Interviewer: An arginine stands out at this site, just past a greasy stretch of helix and near an exposed strand. The protein is a DUF4440 domain-containing protein from Cytophagales, possibly just one domain of it, and the design is a 63-residue minibinder with two helices.

The target sequence is MKFLFISLALVSTLLTARAQSSAAETEVMNAEKARFAAQVKKDYPTLDKLIGDDLYYQHSNGEIDTKASFIQGIKDGKRNYDDIKIEESKVRLYENTAIINAVCIYYRKDKDGNPNDLHLRYTDVWVKRKGGWQMVTWQSFKLP

The starting binder is SKKEEIKEIKLLIKLYKALIKYAKRALKAAKEAKSITLREEAEADLRIFIFFYNFFKEELKKQ

Here is the predicted structure of the unmutated complex.
């Protein structure tokens, strides 16, 4: 009985922690993927929902956007994405804050229609608010 | 009793064998999702479950 009780307590505690960790990671990564898809599809209502009013967006070339200027850059065609694919991700959760460290590819074309893809390592930060997760910080740099 | 202890150990061997299978499925899913976090968690769980599986296999031999 001693081994059985100890094992059941251990396994129950571990599986509960894994279910919570998996659910929270899934929720914020779904928000991240939805934000990428919204940039590709120019879905401004979704971008407005998923981007915090306090956004500080640091592009890989050193340019900085607020929420308003980031969205405007998509509207103006300055930022035009054919697809955004996540290659790997690591999510760390701190109560209502999530830190994502990931690698992605921005599939883009230049003005002549030639591929102009970006391979990026990035960090972004999401805060869970009443309406759900919102991105509040982004920083990336180009990989070789 | 000794009979009850042996029955318990055999049950725990079956439990940890099933948990190893579950952790291997979780590891595969984490690799497909390209999630470093879920992969690391599944790998840690797998190590724990293999440890206890082997521990109870050895405990059974002592009976």
């Amino acid at each position: 009985m001693k081994f059985l009780f100890i094992s059941l307590a251990l396994v129950s505690t571990l599986l509960t922690a894994r279910a919570q960790s998996s659910a929270a990671e899934t929720e914020v990564m779904n928000a991240e993927k939805a934000r990428f898809a919204a940039q590709v599809k120019k879905d401004y209502p979704t971008l407005d929902k998923l981007i915090g009013d306090d956004l500080y967006y640091q592009h890989s070339n050193g340019e900085i956007d607020t929420k308003a200027s980031f969205i405007q850059g998509i509207k103006d065609g300055k930022r035009n994405y054919d697809d955004i694919k996540i290659e790997e991700s690591k999510v760390r959760l701190y109560e209502n804050t999530a830190i994502i460290n990931a690698v992605c590819i921005y599939y883009r074309k230049d003005k002549d229609g030639n591929p102009n893809d970006l391979h990026l390592r990035y960090t972004d930060v999401w805060v869970k608010r009443k309406g759900g997760w919102q991105m509040v910080t982004w920083q990336s740099f180009k990989l070789p | 009793s000794k009979k009850e202890e042996i029955k318990e150990i055999k049950l725990l061997i079956k439990l940890y064998k099933a948990l190893i299978k579950y952790a291997k499925r979780a590891l595969k899913a984490a690799k497909e999702a390209k999630s470093i976090t879920l992969r690391e968690e599944a790998e840690a769980d797998l190590r724990i479950f293999i440890f206890f599986y082997n521990f109870f296999k050895e405990e059974l031999k002592k009976q």

Designer: That is the target's Arg18. Every structure and outcome here comes from prediction, and none has been measured in an assay.

Interviewer: Take the binder mutations E8Q and L38M. Glu8 hydrogen-bonds to the target backbone at Met1, Phe3 and Leu4, and Leu38 rests on the target's Ser22 and Glu25.

Designer: The pair is predicted to be harmless, with no clear gain, so the starting design remains the current lead. Gln8 keeps only the bond to Met1, and Met38 touches only Glu25. The contacts don't explain why these losses are tolerated.

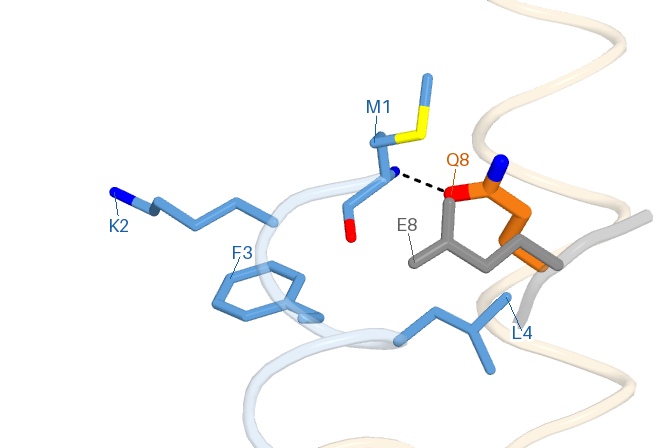
E8Q near the target's Met1 to Leu4, with the old side chain gray, the new one orange and target residues blue. Dashes in these pictures mark polar contacts in a single prediction; the text follows the consensus of the predictions, so the two can differ.

Interviewer: What about F56L? The binder's Phe56 lies against the target's Phe3.

Designer: It underperforms in silico. Leu56 still reaches Phe3, but the binder's Glu8 loses its bond to that residue's backbone. An aromatic ring probably holds Phe3 in place better.

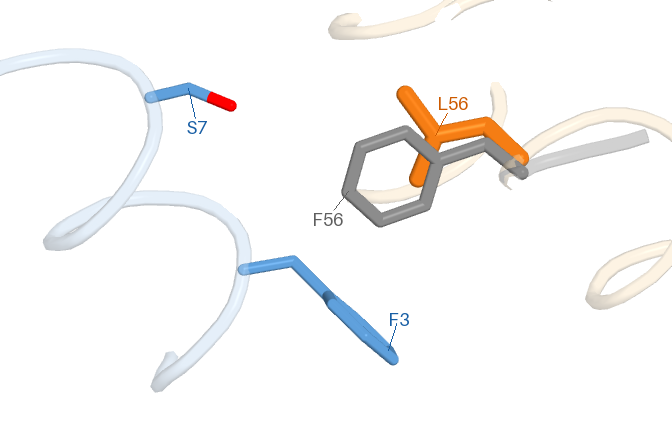
F56L with the target's Phe3 and Ser7.

Interviewer: And L38Q with E41D? Leu38 meets the target's Ser22 and Glu25, while Glu41 touches its Arg18 and hydrogen-bonds to its Ser21.

Designer: Computed binding goes up, and this mutant becomes the current lead. Gln38 stays against Glu25, and Asp41 forms a salt bridge with Arg18. The shorter acid may place its charge better, and glutamine may suit the polar surroundings, but their effects can't be separated.

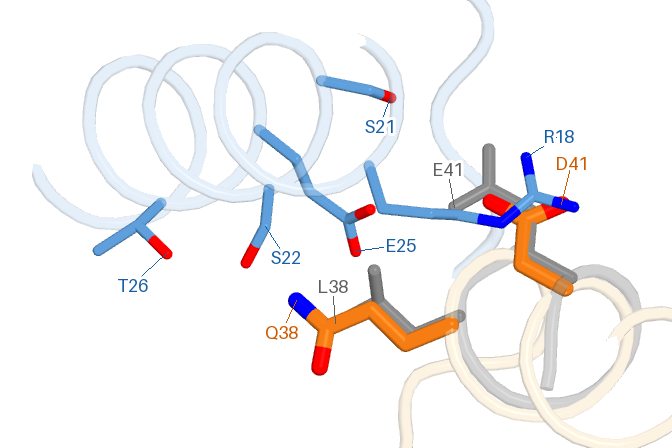
L38Q and E41D with the target's Arg18, Ser21, Ser22 and Glu25.

Interviewer: D41S and F56N replace that bridging aspartate and the ring beside the target's Phe3. What happens?

Designer: They are predicted to destabilize the complex severely, leaving no reliable binding arrangement. Losing the charge, the hydrophobic cover or both could be responsible.

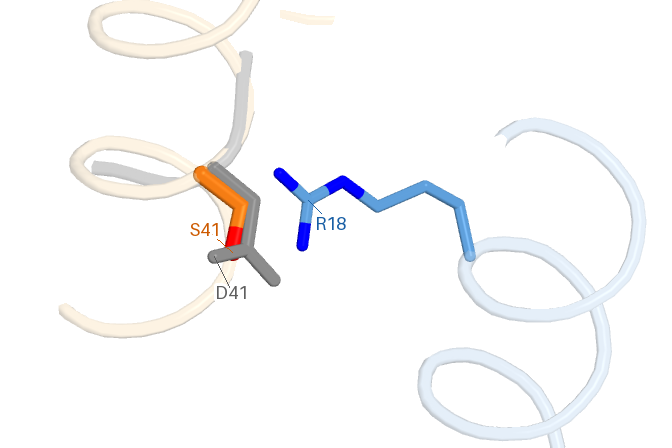
D41S with the target's Arg18.

Interviewer: How about Y16Q with D41E? Tyr16 hydrogen-bonds to the target's Ser7 and leans on its Val11, and Asp41 pairs with Arg18.

Designer: Computed binding falls sharply, and the binder cannot be placed with confidence. The starting design accommodated Glu41, so I suspect the lost tyrosine, though this mutant doesn't isolate it.

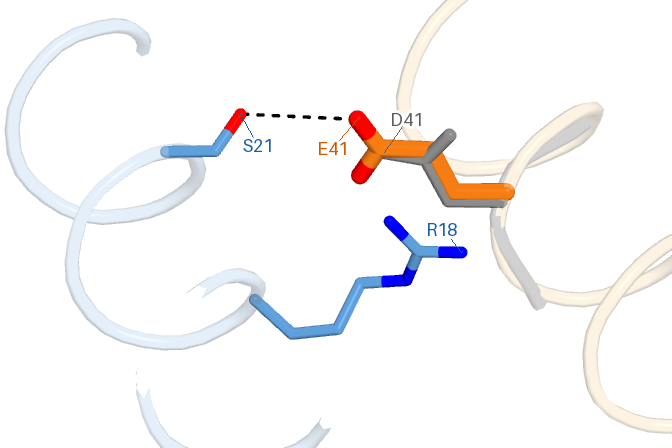
D41E with the target's Arg18 and Ser21.

Interviewer: Consider D45V alone. Asp45 touches the target's Leu14 and also forms a salt bridge with Arg18.

Designer: This is predicted to be very harmful, and no dependable complex emerges. Valine cannot pair with arginine and is poor at forming helices, and either shortcoming may matter.

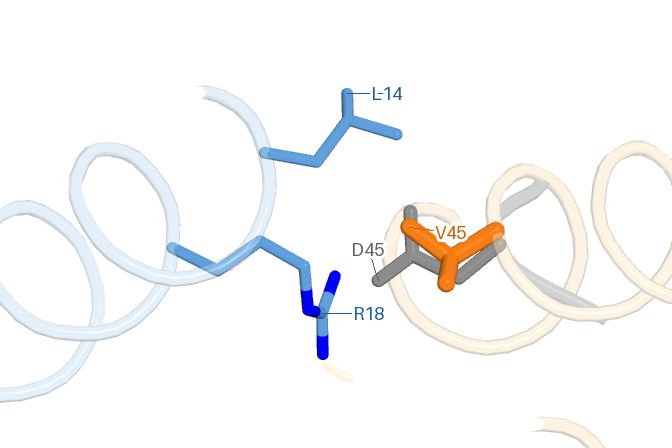
D45V with the target's Leu14 and Arg18.

Interviewer: In the binder's loop, what do K34E and S35G do? Lys34 touches the target's Glu87 and makes a backbone hydrogen bond with Ser89, while Ser35 hydrogen-bonds to the target's Glu25.

Designer: The mutant underperforms badly in silico, with its position left uncertain. Glu34 might repel Glu87, while glycine removes a hydroxyl and could loosen the loop.

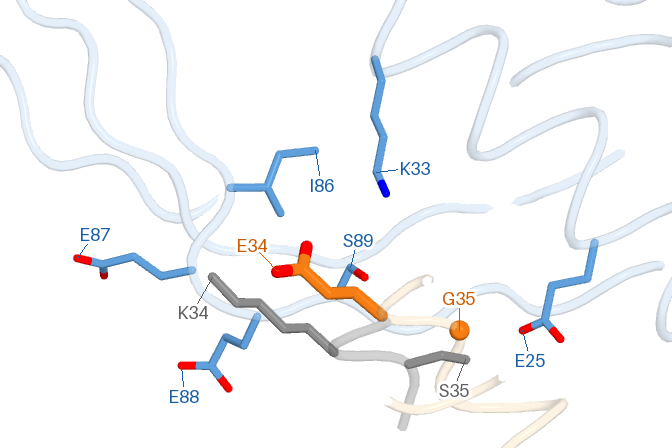
K34E and S35G with target residues including Glu25, Glu87, Glu88 and Ser89.

Interviewer: And L19A with T37S? Leu19 contacts the target's Val11, and Thr37 hydrogen-bonds to the backbone of its Val91.

Designer: Together they are predicted to stabilize the complex, and both enter the current lead. Ser37 keeps the Val91 bond, adds one to Glu25 and touches Lys90. Ala19 only grazes Val11, but the binder's Leu15 now meets the target's Ser7, Leu8 and Val11. Smaller side chains may let the surfaces settle closer.

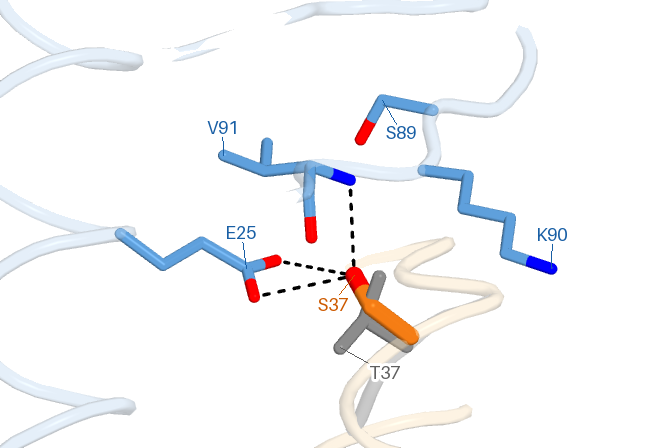
T37S with the target's Glu25, Ser89, Lys90 and Val91.

Interviewer: What of Q38N and D41W? Gln38 now hydrogen-bonds to the target's Ser22 and touches Glu25, and Asp41 still pairs with Arg18.

Designer: Computed binding goes down steeply. Asn38 hardly reaches either partner, and Trp41 lies against Arg18 without a salt bridge. Shorter reach and lost charge are both plausible causes.

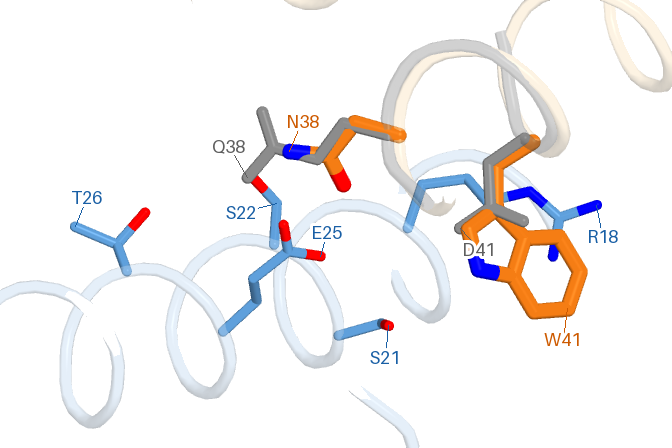
D41W and Q38N with the target's Arg18, Ser21, Ser22 and Glu25.

Interviewer: Take L12V with F49D. Leu12 sits against the target's Phe3 and Leu4, and Phe49 against its Leu14 and Leu15.

Designer: The combination is predicted to be strongly harmful and yields no trustworthy placement. Pressing an aspartate against leucines is probably costly, though this pair alone can't assign blame.

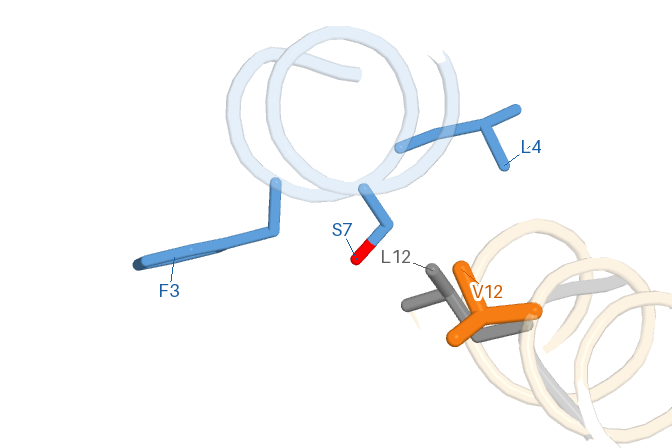
L12V, laid onto the earlier design's pose, with the target's Phe3, Leu4 and Ser7.

Interviewer: How do S37P and F52Y fare? Ser37 links to the target's Glu25, Lys90 and Val91, and Phe52 covers its Leu10.

Designer: They underperform in silico by a wide margin. Tyr52 still covers Leu10, but Pro37 scarcely meets Glu25, and the binder's Glu40 loses its salt bridge to Lys90. Proline has no hydroxyl or backbone NH to donate, which may unsettle this region, although the tyrosine could contribute.

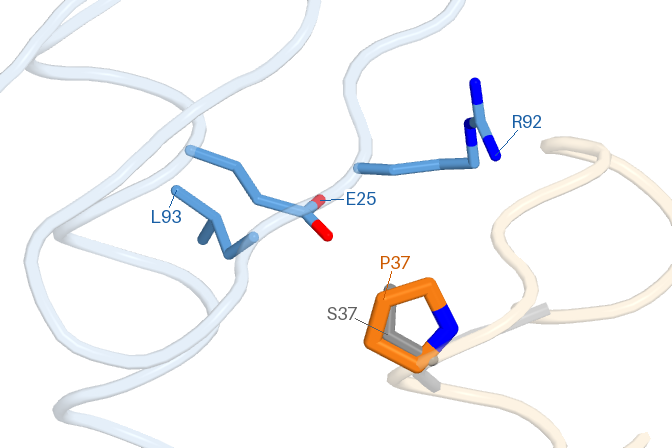
S37P, with the old binder laid onto the new pose, near the target's Glu25, Arg92 and Leu93.

Interviewer: And E8D with I36W? Glu8 holds the target's first residues, while Ile36 lies along its strand from Glu88 to Lys90, bonding backbone to backbone with Ser89.

Designer: Computed binding drops a long way. Asp8 loses the hydrogen bonds, perhaps for lack of reach. Trp36 keeps the backbone bond, but its bulk may crowd the binder's Ser37, which leaves Lys90.

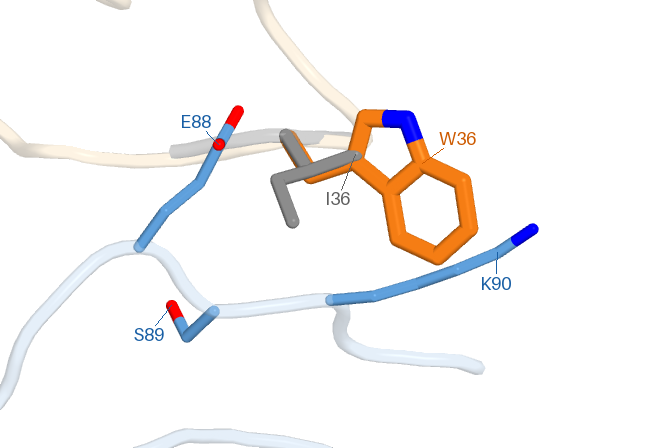
I36W with the target's Glu88, Ser89 and Lys90.

Interviewer: What about S35A, at the serine that hydrogen-bonds to the target's Glu25?

Designer: It is predicted to be harmful. Ala35 cannot make that bond, and the binder's Ser37 also lets go of Glu25 and Lys90. The hydroxyl seems to organize a small polar network.

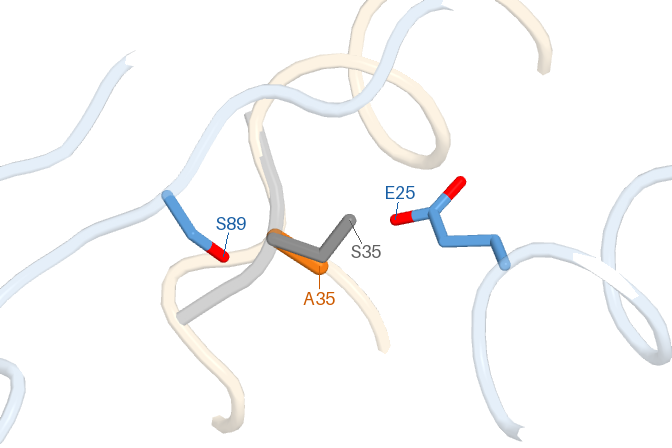
S35A with the target's Glu25 and Ser89.

Interviewer: Suppose I36W comes with D45N, changing both the isoleucine on the target's strand and an aspartate paired with Arg18.

Designer: That is predicted to destabilize the complex greatly, and no convincing arrangement remains. Asparagine keeps the shape but drops the charge. Both Trp36 mutants carry another mutation, so the tryptophan's share is unclear.

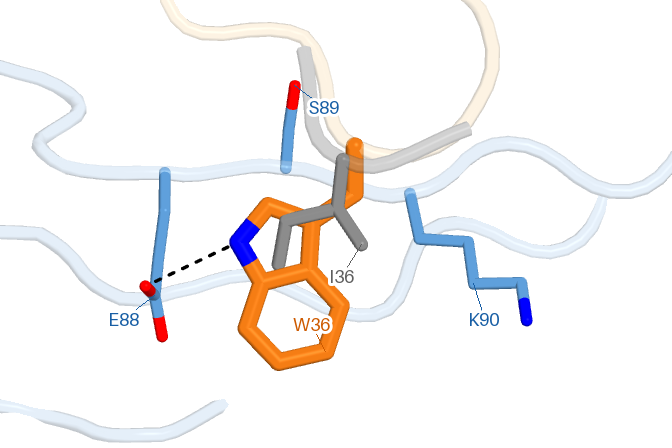
I36W beside the target's Glu88, Ser89 and Lys90.

Interviewer: And E8M with L15F? Glu8 bonds to the target's N-terminal backbone, and the binder's Leu15 touches the target's Ser7, Leu8 and Val11.

Designer: This mutant falls far behind in silico. Met8 merely touches Leu4, Phe15 keeps only Val11, and the binder's Asp41 ends up near the like-charged Glu25. Lost hydrogen bonds and added bulk may together shift the binder.

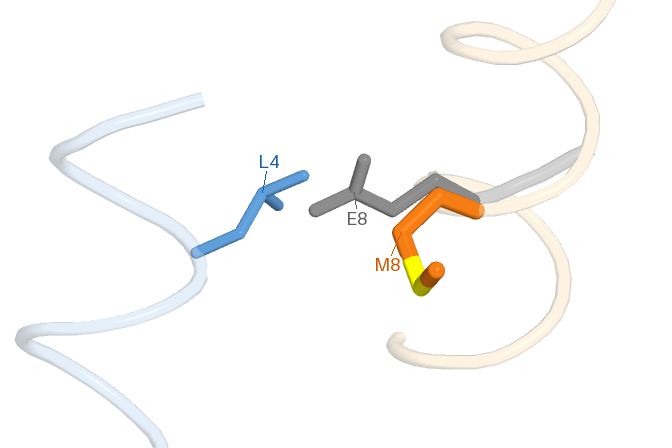
E8M, with the old binder laid onto the new pose, beside the target's Leu4.

Interviewer: What does E40Q do? Glu40 forms a salt bridge with the target's Lys90.

Designer: Computed binding goes down. Gln40 still hydrogen-bonds to Lys90, but the binder's Ser37 loses Glu25 and Lys90. The charge itself appears to matter.

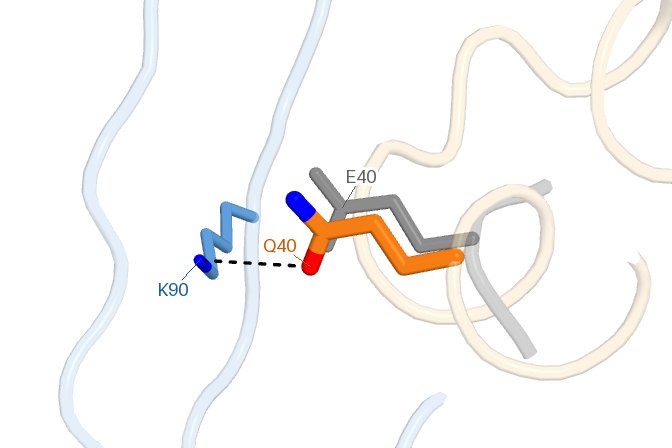
E40Q with the target's Lys90.

Interviewer: How about L12V by itself, at the leucine against the target's Phe3 and Leu4?

Designer: It outperforms the current lead in silico and replaces it. Val12 keeps both contacts, the binder's Glu8 adds a bond to the target's Lys2 backbone, and Ala19 settles against Val11. A smaller side chain probably permits a closer fit. This also points to F49D as the trouble in the earlier pairing.

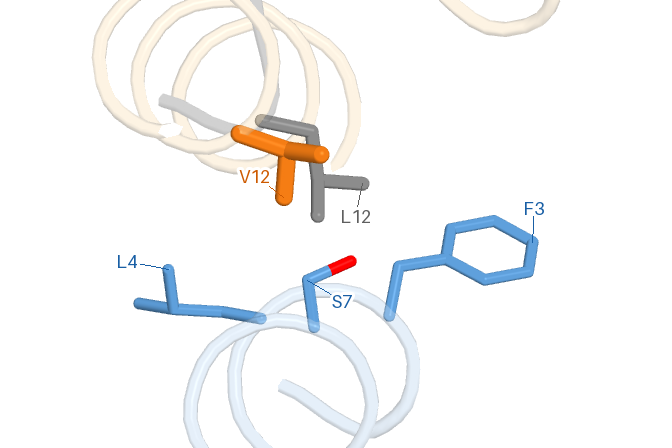
L12V with the target's Phe3, Leu4 and Ser7.

Interviewer: And E8A with F56L? Glu8 now bonds to the target backbone from Met1 through Leu4, and Phe56 rests on Phe3.

Designer: They are predicted to be very harmful. Ala8 only brushes Leu4, and although Leu56 touches Phe3 and Ser7, the binder's Val12 loses Phe3. F56L was already unfavorable alone, and removing Glu8's bonds likely adds to the cost.

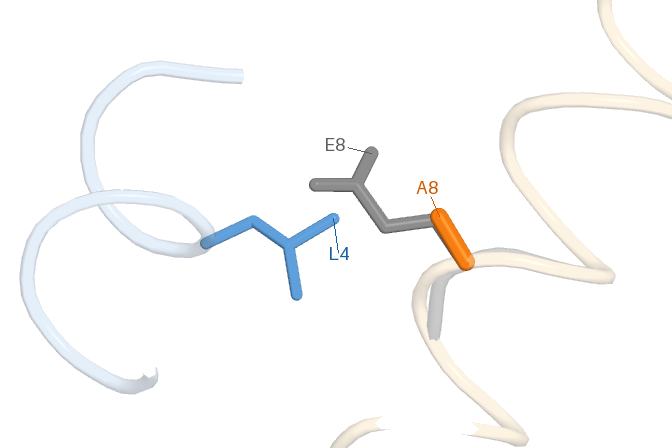
E8A, with the old binder laid onto the new pose, beside the target's Leu4.

Interviewer: Which design comes out best overall?

Designer: The one carrying L12V, L19A, T37S, L38Q and E41D. It far outperforms the start in silico, with a confidently predicted interface.

Its sequence is SKKEEIKEIKLVIKLYKAAIKYAKRALKAAKEAKSISQREDAEADLRIFIFFYNFFKEELKKQ

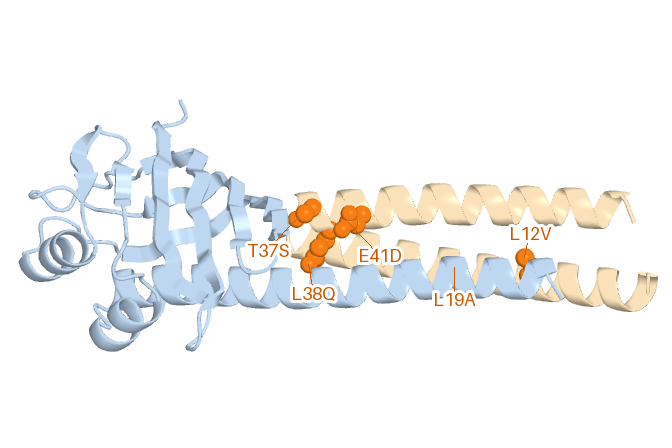
The final complex, with the target pale blue, the binder pale orange and the side chains that differ from the start as orange spheres.

Interviewer: So what does this target want from a binder?

Designer: The predictions favor acids facing its basic residues: Asp41 and Asp45 at Arg18, and Glu40 at Lys90. They favor serines at binder positions 35 and 37 beside the target's Glu25, with Lys34 and Ile36 along its strand. For the greasy helix, they favor the binder's Tyr16, Phe49, Phe52 and Phe56, with compact side chains at 12 and 19. Position 8 seems to need a long polar side chain that reaches the target's N-terminal backbone.

They disfavor neutralizing Glu40 or Asp45, removing Ser35's hydroxyl, shrinking Phe56 and putting charge at 49. Proline at 37 and bulky rings at 15, 36 or 41 also look risky, though that evidence comes only from paired mutations.